Scientist: The target is the bacterial toxin CcdB: MQFHIYRNGSKNKNYPYLVDVQSNLVDLLTTRVVIPLVHASYVQAKLAERICPIIEIEGESFILMTHEMASVDAAILREEVGSALPWRAEIKGAIDFLFDGF

The starting design is an 85-residue minibinder: MSPAERRAQIIANIQQAIRVLRRNLNNPTASKEALRFVLGLALAAERRIQEWIREYKGHPVFVRALKGKLRQVQEIIRRLRERIS

Co-folded model of the target and the binder:
């Protein structure tokens, strides 16, 4: 579901959480477009703040890795762990900046 | 930032957008719905590059670079539509 946060069901430890950014109006459960969240303490490289904003989930800071946007099998989005709906504007802003804010 | 640095930054940002678009175009298991979402992003990038080309009419070297990027985005759009059809 759009702006819901899921535990990453793949074995990729670098990206523990995924945010679904795809519209709910096309509700076919095959693949979803997601953006990874990375705990802020794991990132050593300087990232562009407009593309990769920081969002807080349950008191912890995560970086939205907008440039790592990818489609994934919907089956890996089985464990919802929260909602990024309070951060909808920041997420949409990062996507918009990446594709037409240059 | 100097005007030349700004122009270089615009090209770098477009290239990052193209990289993301290509990653998603080239995912062989992407659903048609996911590809339609990516197509929307590619169309936004196309419109923005066309706006830059109009704005920088007096800068032929930069316009040539933008037209090169525009052709890449348009090829991505064509391939996305082919996969969706």
């Amino acid at each position: 579901m759009q702006f819901h946060i899921y535990r990453n069901g793949s074995k990729n430890k670098n990206y523990p959480y995924l945010v679904d950014v795809q519209s709910n109006l096309v509700d076919l459960l095959t693949t979803r477009v997601v953006i990874p969240l990375v705990h802020a303490s794991y990132v050593q490289a300087k990232l562009a703040e407009r593309i990769c904003p920081i969002i807080e989930i349950e008191g912890e800071s995560f970086i939205l890795m907008t440039h790592e946007m990818a489609s994934v099998d919907a089956a890996i989005l089985r464990e919802e762990v929260g909602s990024a709906l309070p951060w909808r504007a920041e997420i949409k802003g990062a996507i918009d900046f990446l594709f037409d804010g240059f | 930032m100097s005007p030349a640095e700004r122009r270089a930054q615009i090209i770098a940002n477009i290239q990052q957008a193209i990289r993301v678009l290509r990653r998603n175009l080239n995912n062989p298991t992407a659903s048609k719905e996911a590809l339609r979402f990516v197509l929307g992003l590619a169309l936004a990038a196309e419109r923005r590059i066309q706006e830059w080309i109009r704005e920088y009419k007096g800068h032929p070297v930069f316009v040539r670079a933008l037209k090169g990027k525009l052709r890449q985005v348009q090829e991505i759009i064509r391939r996305l539509r082919e996969r969706i059809s």

How does it sit on the target?

Colleague: All structures and binding effects here come from computational prediction, not measurement. The binder's first helix lays V20 against target H67, M69 and F99, while its R23 and N24 hydrogen-bond to the nearby target backbone. A loop reaches target T31 and S71. The second helix runs from binder F37, against target V21, Q22 and V33, to binder R48 and W52 beside target F102.

Scientist: With that as the parent sequence, what does A34D do?

Colleague: This candidate is predicted to bind far worse. Binder A34, in the second helix, only grazes target Q22, T31, V33 and S71. The aspartate variant has no reliable pose, so contacts cannot explain the drop.

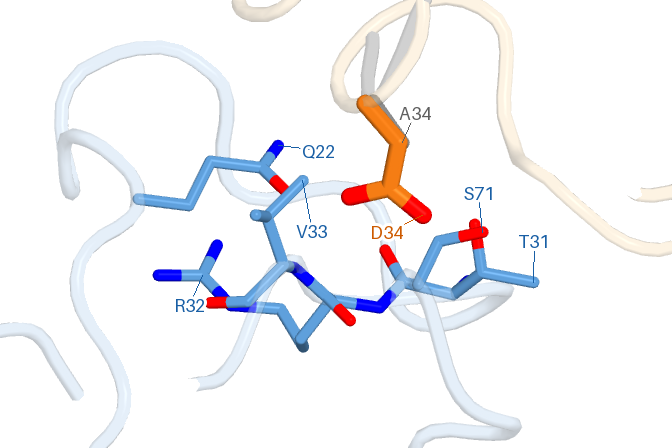
A34D is overlaid on the parent's pose, with the old side chain gray, the new one orange, and target Q22, T31, R32, V33 and S71 blue. The close-ups each come from a single predicted structure, whose polar contacts are dashed; the discussion ignores those that don't recur across predictions.

Scientist: What about I14M/V20A, in the first helix?

Colleague: Predicted binding is much worse. Binder I14 rests on target F102, and binder V20 on the patch around target M69. Alanine may underfill that patch, but the candidate's placement is uncertain and either mutation could be responsible.

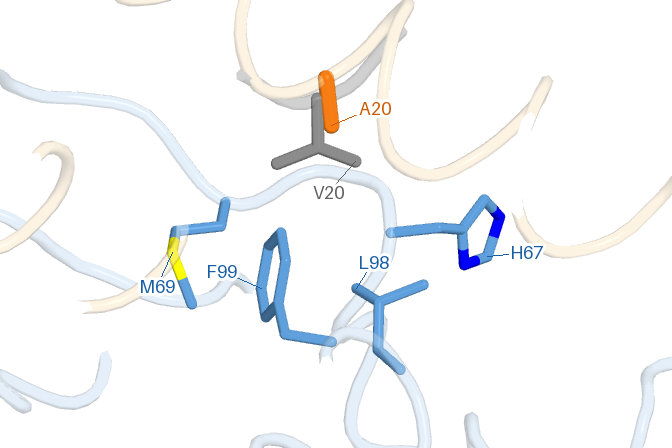
V20A is overlaid on the parent's pose beside target H67, M69, L98 and F99.

Scientist: And Q16L/N24H?

Colleague: That pair is predicted to bind far worse, with no dependable pose. In the parent sequence, Q16 lies against target H67 and L98, while N24 hydrogen-bonds to the backbone of target M69 and S71. Histidine might fit there poorly, though its effect cannot be separated from the leucine's.

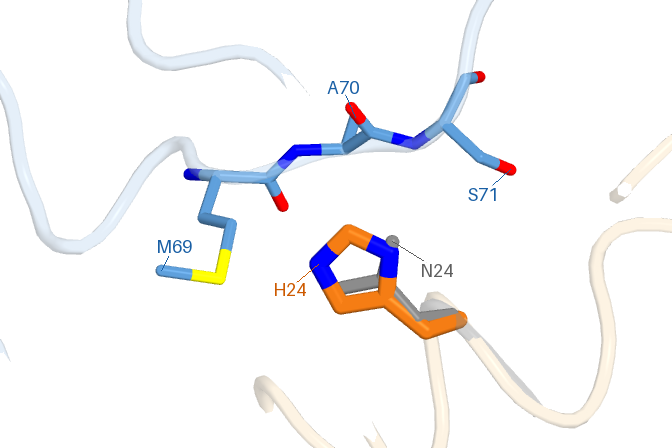
N24H is shown on the parent's pose with target M69, A70 and S71.

Scientist: How does V20M/L21Y fare?

Colleague: It is expected to bind much worse. Both original residues touch target F99, so two larger side chains may crowd that ring. Without a trustworthy pose, this remains an inference.

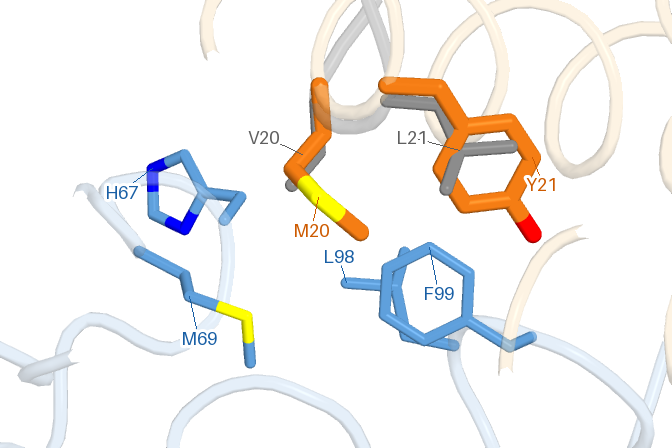
V20M/L21Y is laid onto the parent's pose near target H67, M69, L98 and F99.

Scientist: What happens with W52L, in the second helix?

Colleague: It is predicted to bind far better and becomes the parent sequence. Leucine stays against target F102 but gives up tryptophan's hydrogen bond to its backbone. Binder F37 gains contact with target M69, while binder A17 leaves target L98 and binder R48 loses its bond to the target D100 backbone. Perhaps the smaller side chain lets the helices settle more comfortably; the contacts alone do not explain so large a gain.

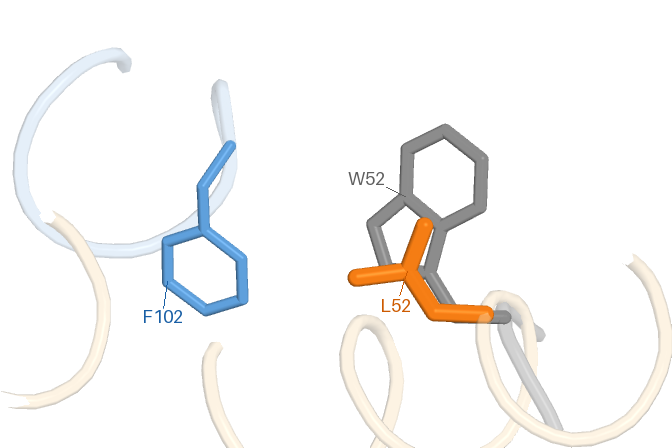
W52L is shown beside target F102.

Scientist: What does V20E/R23K do on that background?

Colleague: The prediction is far worse binding, with no clear placement. Glutamate would bring charge into valine's largely nonpolar site. Binder R23 bonds to the backbone of target H67 and M69 and forms a salt bridge with target E68; lysine keeps the charge but changes the geometry. Neither effect is isolated.

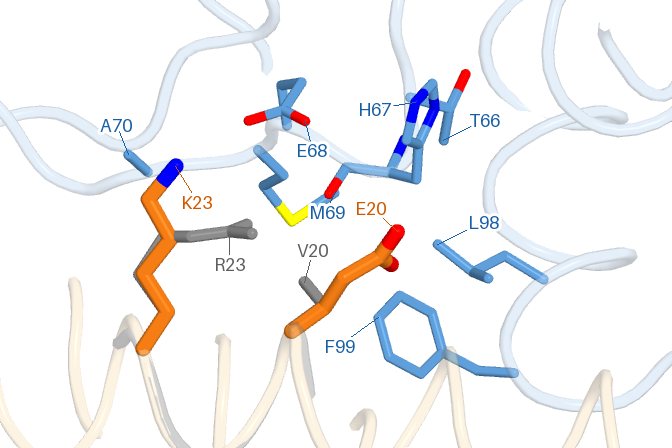
V20E/R23K is overlaid on the parent's pose near target H67, E68, M69 and F99.

Scientist: And A30L/A45E?

Colleague: This candidate is also predicted to bind far worse. Binder A30, in the loop, brushes target T31 and S71, and binder A45, in the second helix, brushes target F99 and F102. Leucine may lack room, or glutamate may suit those aromatic neighbours poorly, but no reliable pose settles it.

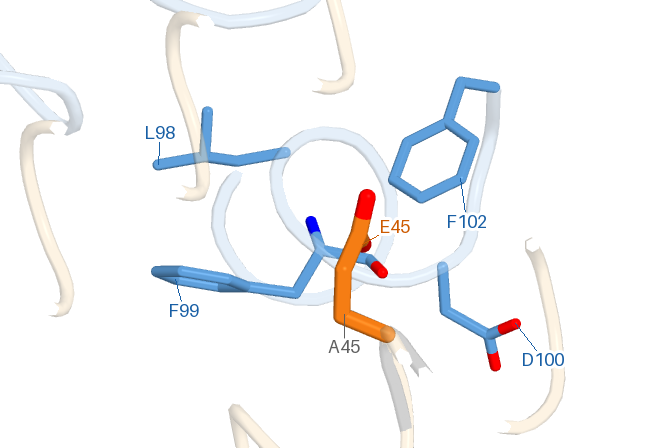
A45E is shown on the parent's pose with target L98, F99, D100 and F102.

Scientist: What about V20L alone?

Colleague: Modelled binding is much worse. Leucine still touches target H67, M69 and F99, but its neighbours' contacts shift. Binder Q16 loses target H67, binder N24 loses target A70, and binder R23 trades a backbone hydrogen bond from target H67 to E68. This suggests a site sized for valine, consistent with the other mutations there.

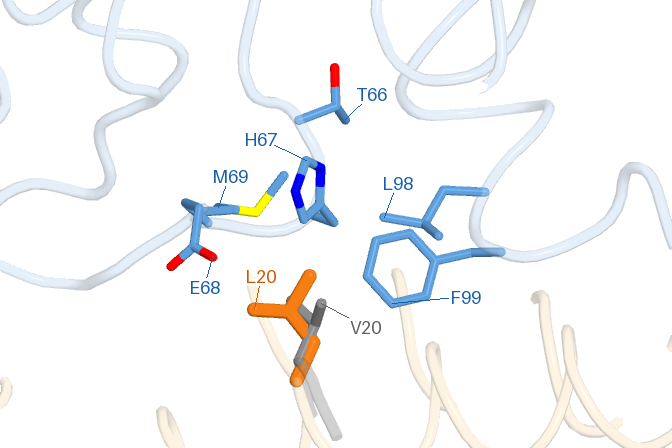
V20L is shown among target H67, E68, M69, L98 and F99.

Scientist: How does N24F compare?

Colleague: It is predicted to bind about the same and is not kept. Phenylalanine gives up asparagine's hydrogen bonds and lies against target V33, M69, A70 and S71, while binder L41 gains contact with target I95. Nonpolar packing plausibly offsets the lost bonds.

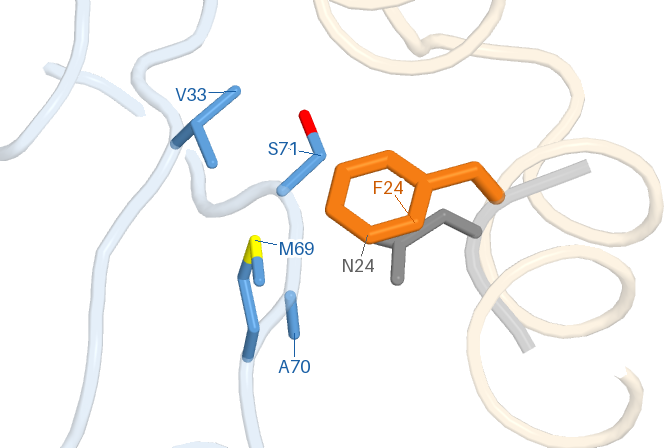
N24F is shown with target V33, M69, A70 and S71.

Scientist: What comes of A34D/A44R?

Colleague: This candidate is predicted to bind better, so both mutations join W52L in the parent sequence. Where alanine made only glancing contact, binder D34 hydrogen-bonds to target Q22, T31, S71 and the R32 backbone. Further along the second helix, A44 simply touched target D100, whereas R44 forms salt bridges with target D96 and D100. Binder I49 loses contact with target F102.

A34D alone is predicted to be very harmful in the starting design, so its effect may depend on R44, L52 or both. Neither new mutation can take sole credit.

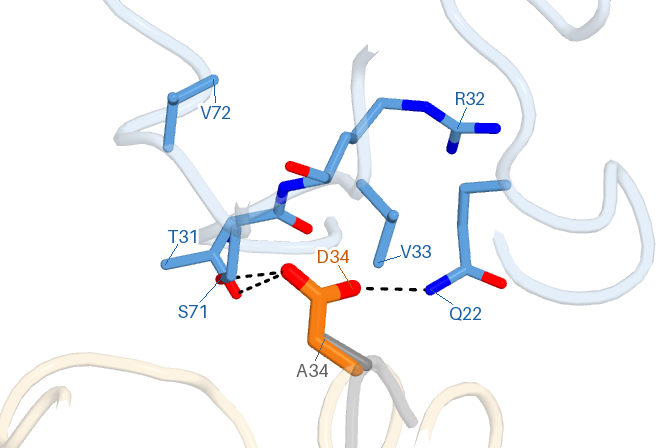
A34D is shown among target Q22, T31, R32, V33, S71 and V72.

Scientist: What does N13R/A30L do?

Colleague: Binding is predicted to be far worse, and the pose is uncertain. Binder N13, in the first helix, touches target F102. Both candidates containing A30L fare badly, hinting that the loop needs a small residue, but arginine could also be responsible here.

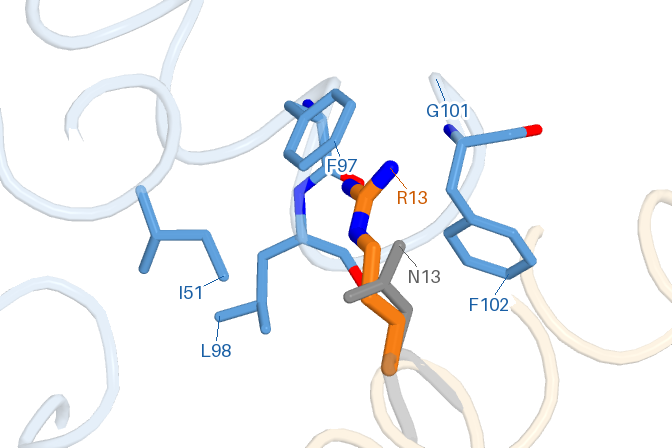
N13R is overlaid on the parent's pose near target F97, L98, G101 and F102.

Scientist: And E33F/D34E?

Colleague: That pair is predicted to bind much worse. Binder E33, early in the second helix, touches target L29, and phenylalanine adds target V26. Binder E34 keeps hydrogen bonds to target Q22 and T31 but loses those to S71 and the R32 backbone. Binder I49 regains target F102, while binder V20 and N24 lose their packing against target M69 and A70, respectively. The longer acid may fit the polar pocket poorly, though phenylalanine could contribute.

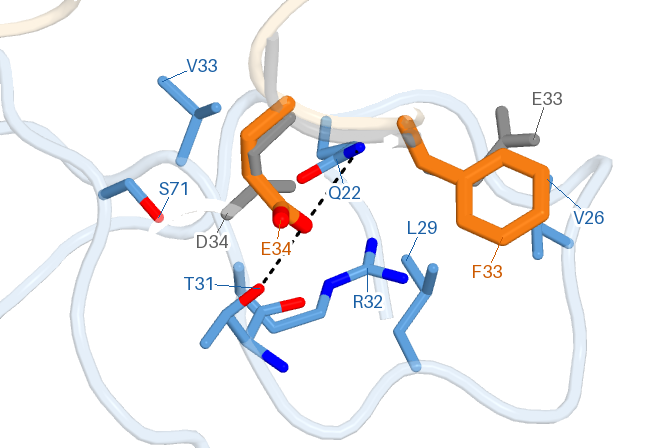
E33F/D34E is shown with target Q22, V26, L29, T31, R32 and S71.

Scientist: How about R48Y?

Colleague: Far worse binding is predicted. Binder R48 lies along target D100 and F102 and hydrogen-bonds to the backbone of F102, the target's final residue. A flexible, positive side chain probably suits that acidic chain end better than a neutral ring, although the tyrosine variant cannot be placed reliably.

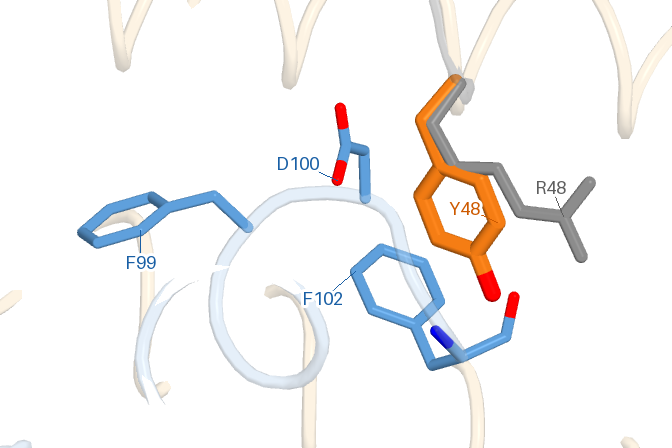
R48Y is laid onto the parent's pose beside target F99, D100 and F102.

Scientist: What does R23L change?

Colleague: Predicted binding is essentially unchanged, and the parent sequence stays. Leucine only skims target M69 and A70, giving up arginine's backbone hydrogen bonds and its salt bridge with target E68. Those interactions apparently add little, perhaps because water competes for them.

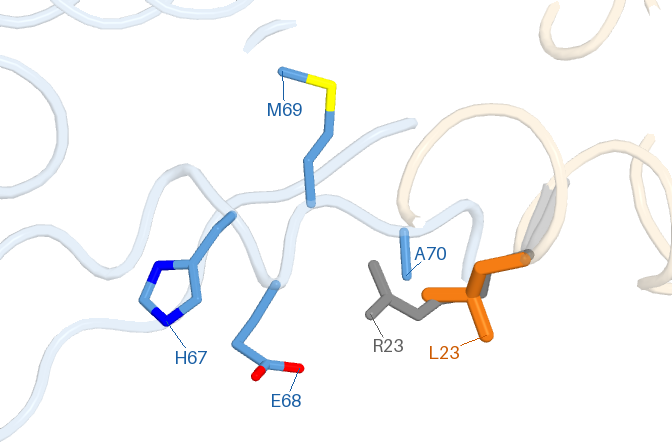
R23L is shown near target H67, E68, M69 and A70.

Scientist: And E33R?

Colleague: It is predicted to bind worse. Arginine keeps contact with target L29 and adds L25, but binder Q16 no longer rests on target L98, and binder R44 loses its packing against target D96. Reversing the charge may shift the binder enough to disturb these distant contacts.

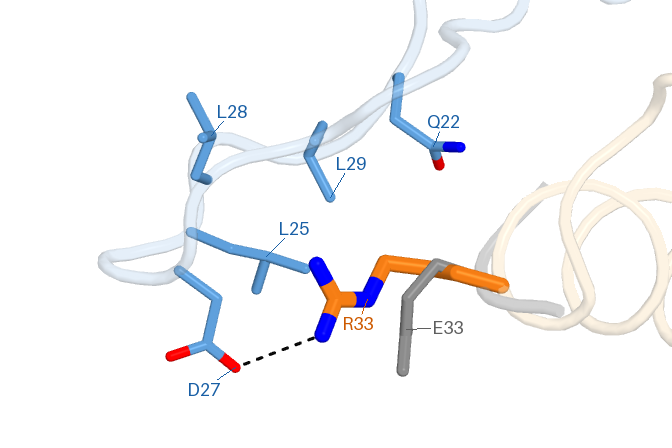
E33R is shown beside target Q22, L25, D27, L28 and L29.

Scientist: What about D34Y/R48Y?

Colleague: This candidate is predicted to bind far worse, with no credible pose. It replaces both the aspartate bonded into the pocket at target T31 and the arginine at target F102. R48Y alone causes a large predicted drop, so the cost of D34Y is unclear.

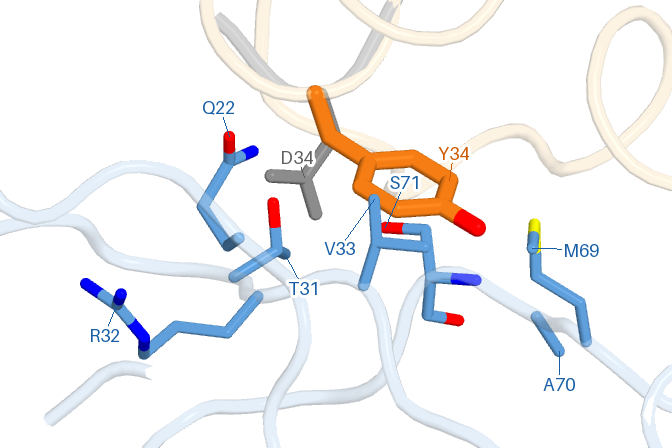
D34Y is overlaid on the parent's pose among target Q22, T31, R32, V33 and S71.

Scientist: Which design comes out best overall?

Colleague: The one carrying A34D/A44R/W52L, which has a confidently modelled interface and is predicted to bind far better than the start: MSPAERRAQIIANIQQAIRVLRRNLNNPTASKEDLRFVLGLALRAERRIQELIREYKGHPVFVRALKGKLRQVQEIIRRLRERIS

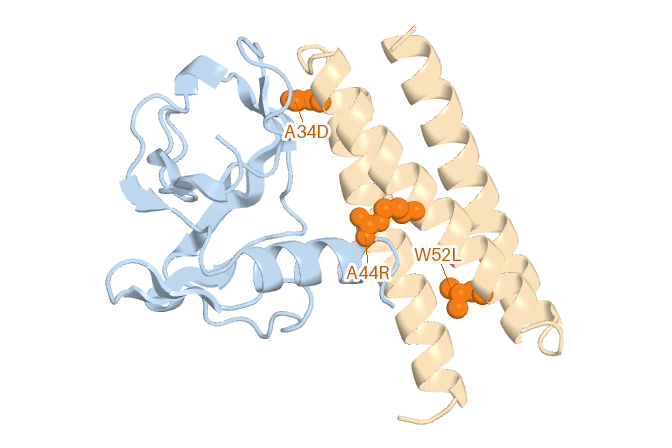
The final complex shows the target in pale blue and the binder in pale orange, with side chains that differ from the start as orange spheres.

Scientist: So what does this target want from a binder?

Colleague: The predictions favor a closely fitted nonpolar centre, with binder V20, L21 and L41 around target M69 and F99, and binder F37 against target V21 and V33. Valine is preferred to leucine at binder position 20, and leucine to tryptophan at 52, beside target F102. Around that centre, they favor binder R48 at the target's chain end and, alongside L52, the pairing of a short acid at 34, facing target Q22, T31 and S71, with arginine at 44, facing target D96 and D100.

Binder positions 23 and 24 are more forgiving, accepting leucine and phenylalanine respectively. The predictions argue against enlarging V20, placing tyrosine at 48 or arginine at 33, and adding D34 alone to the starting design. Bulk at binder position 30 and charge at 20 or 45 also look risky, though that evidence comes only from paired mutations.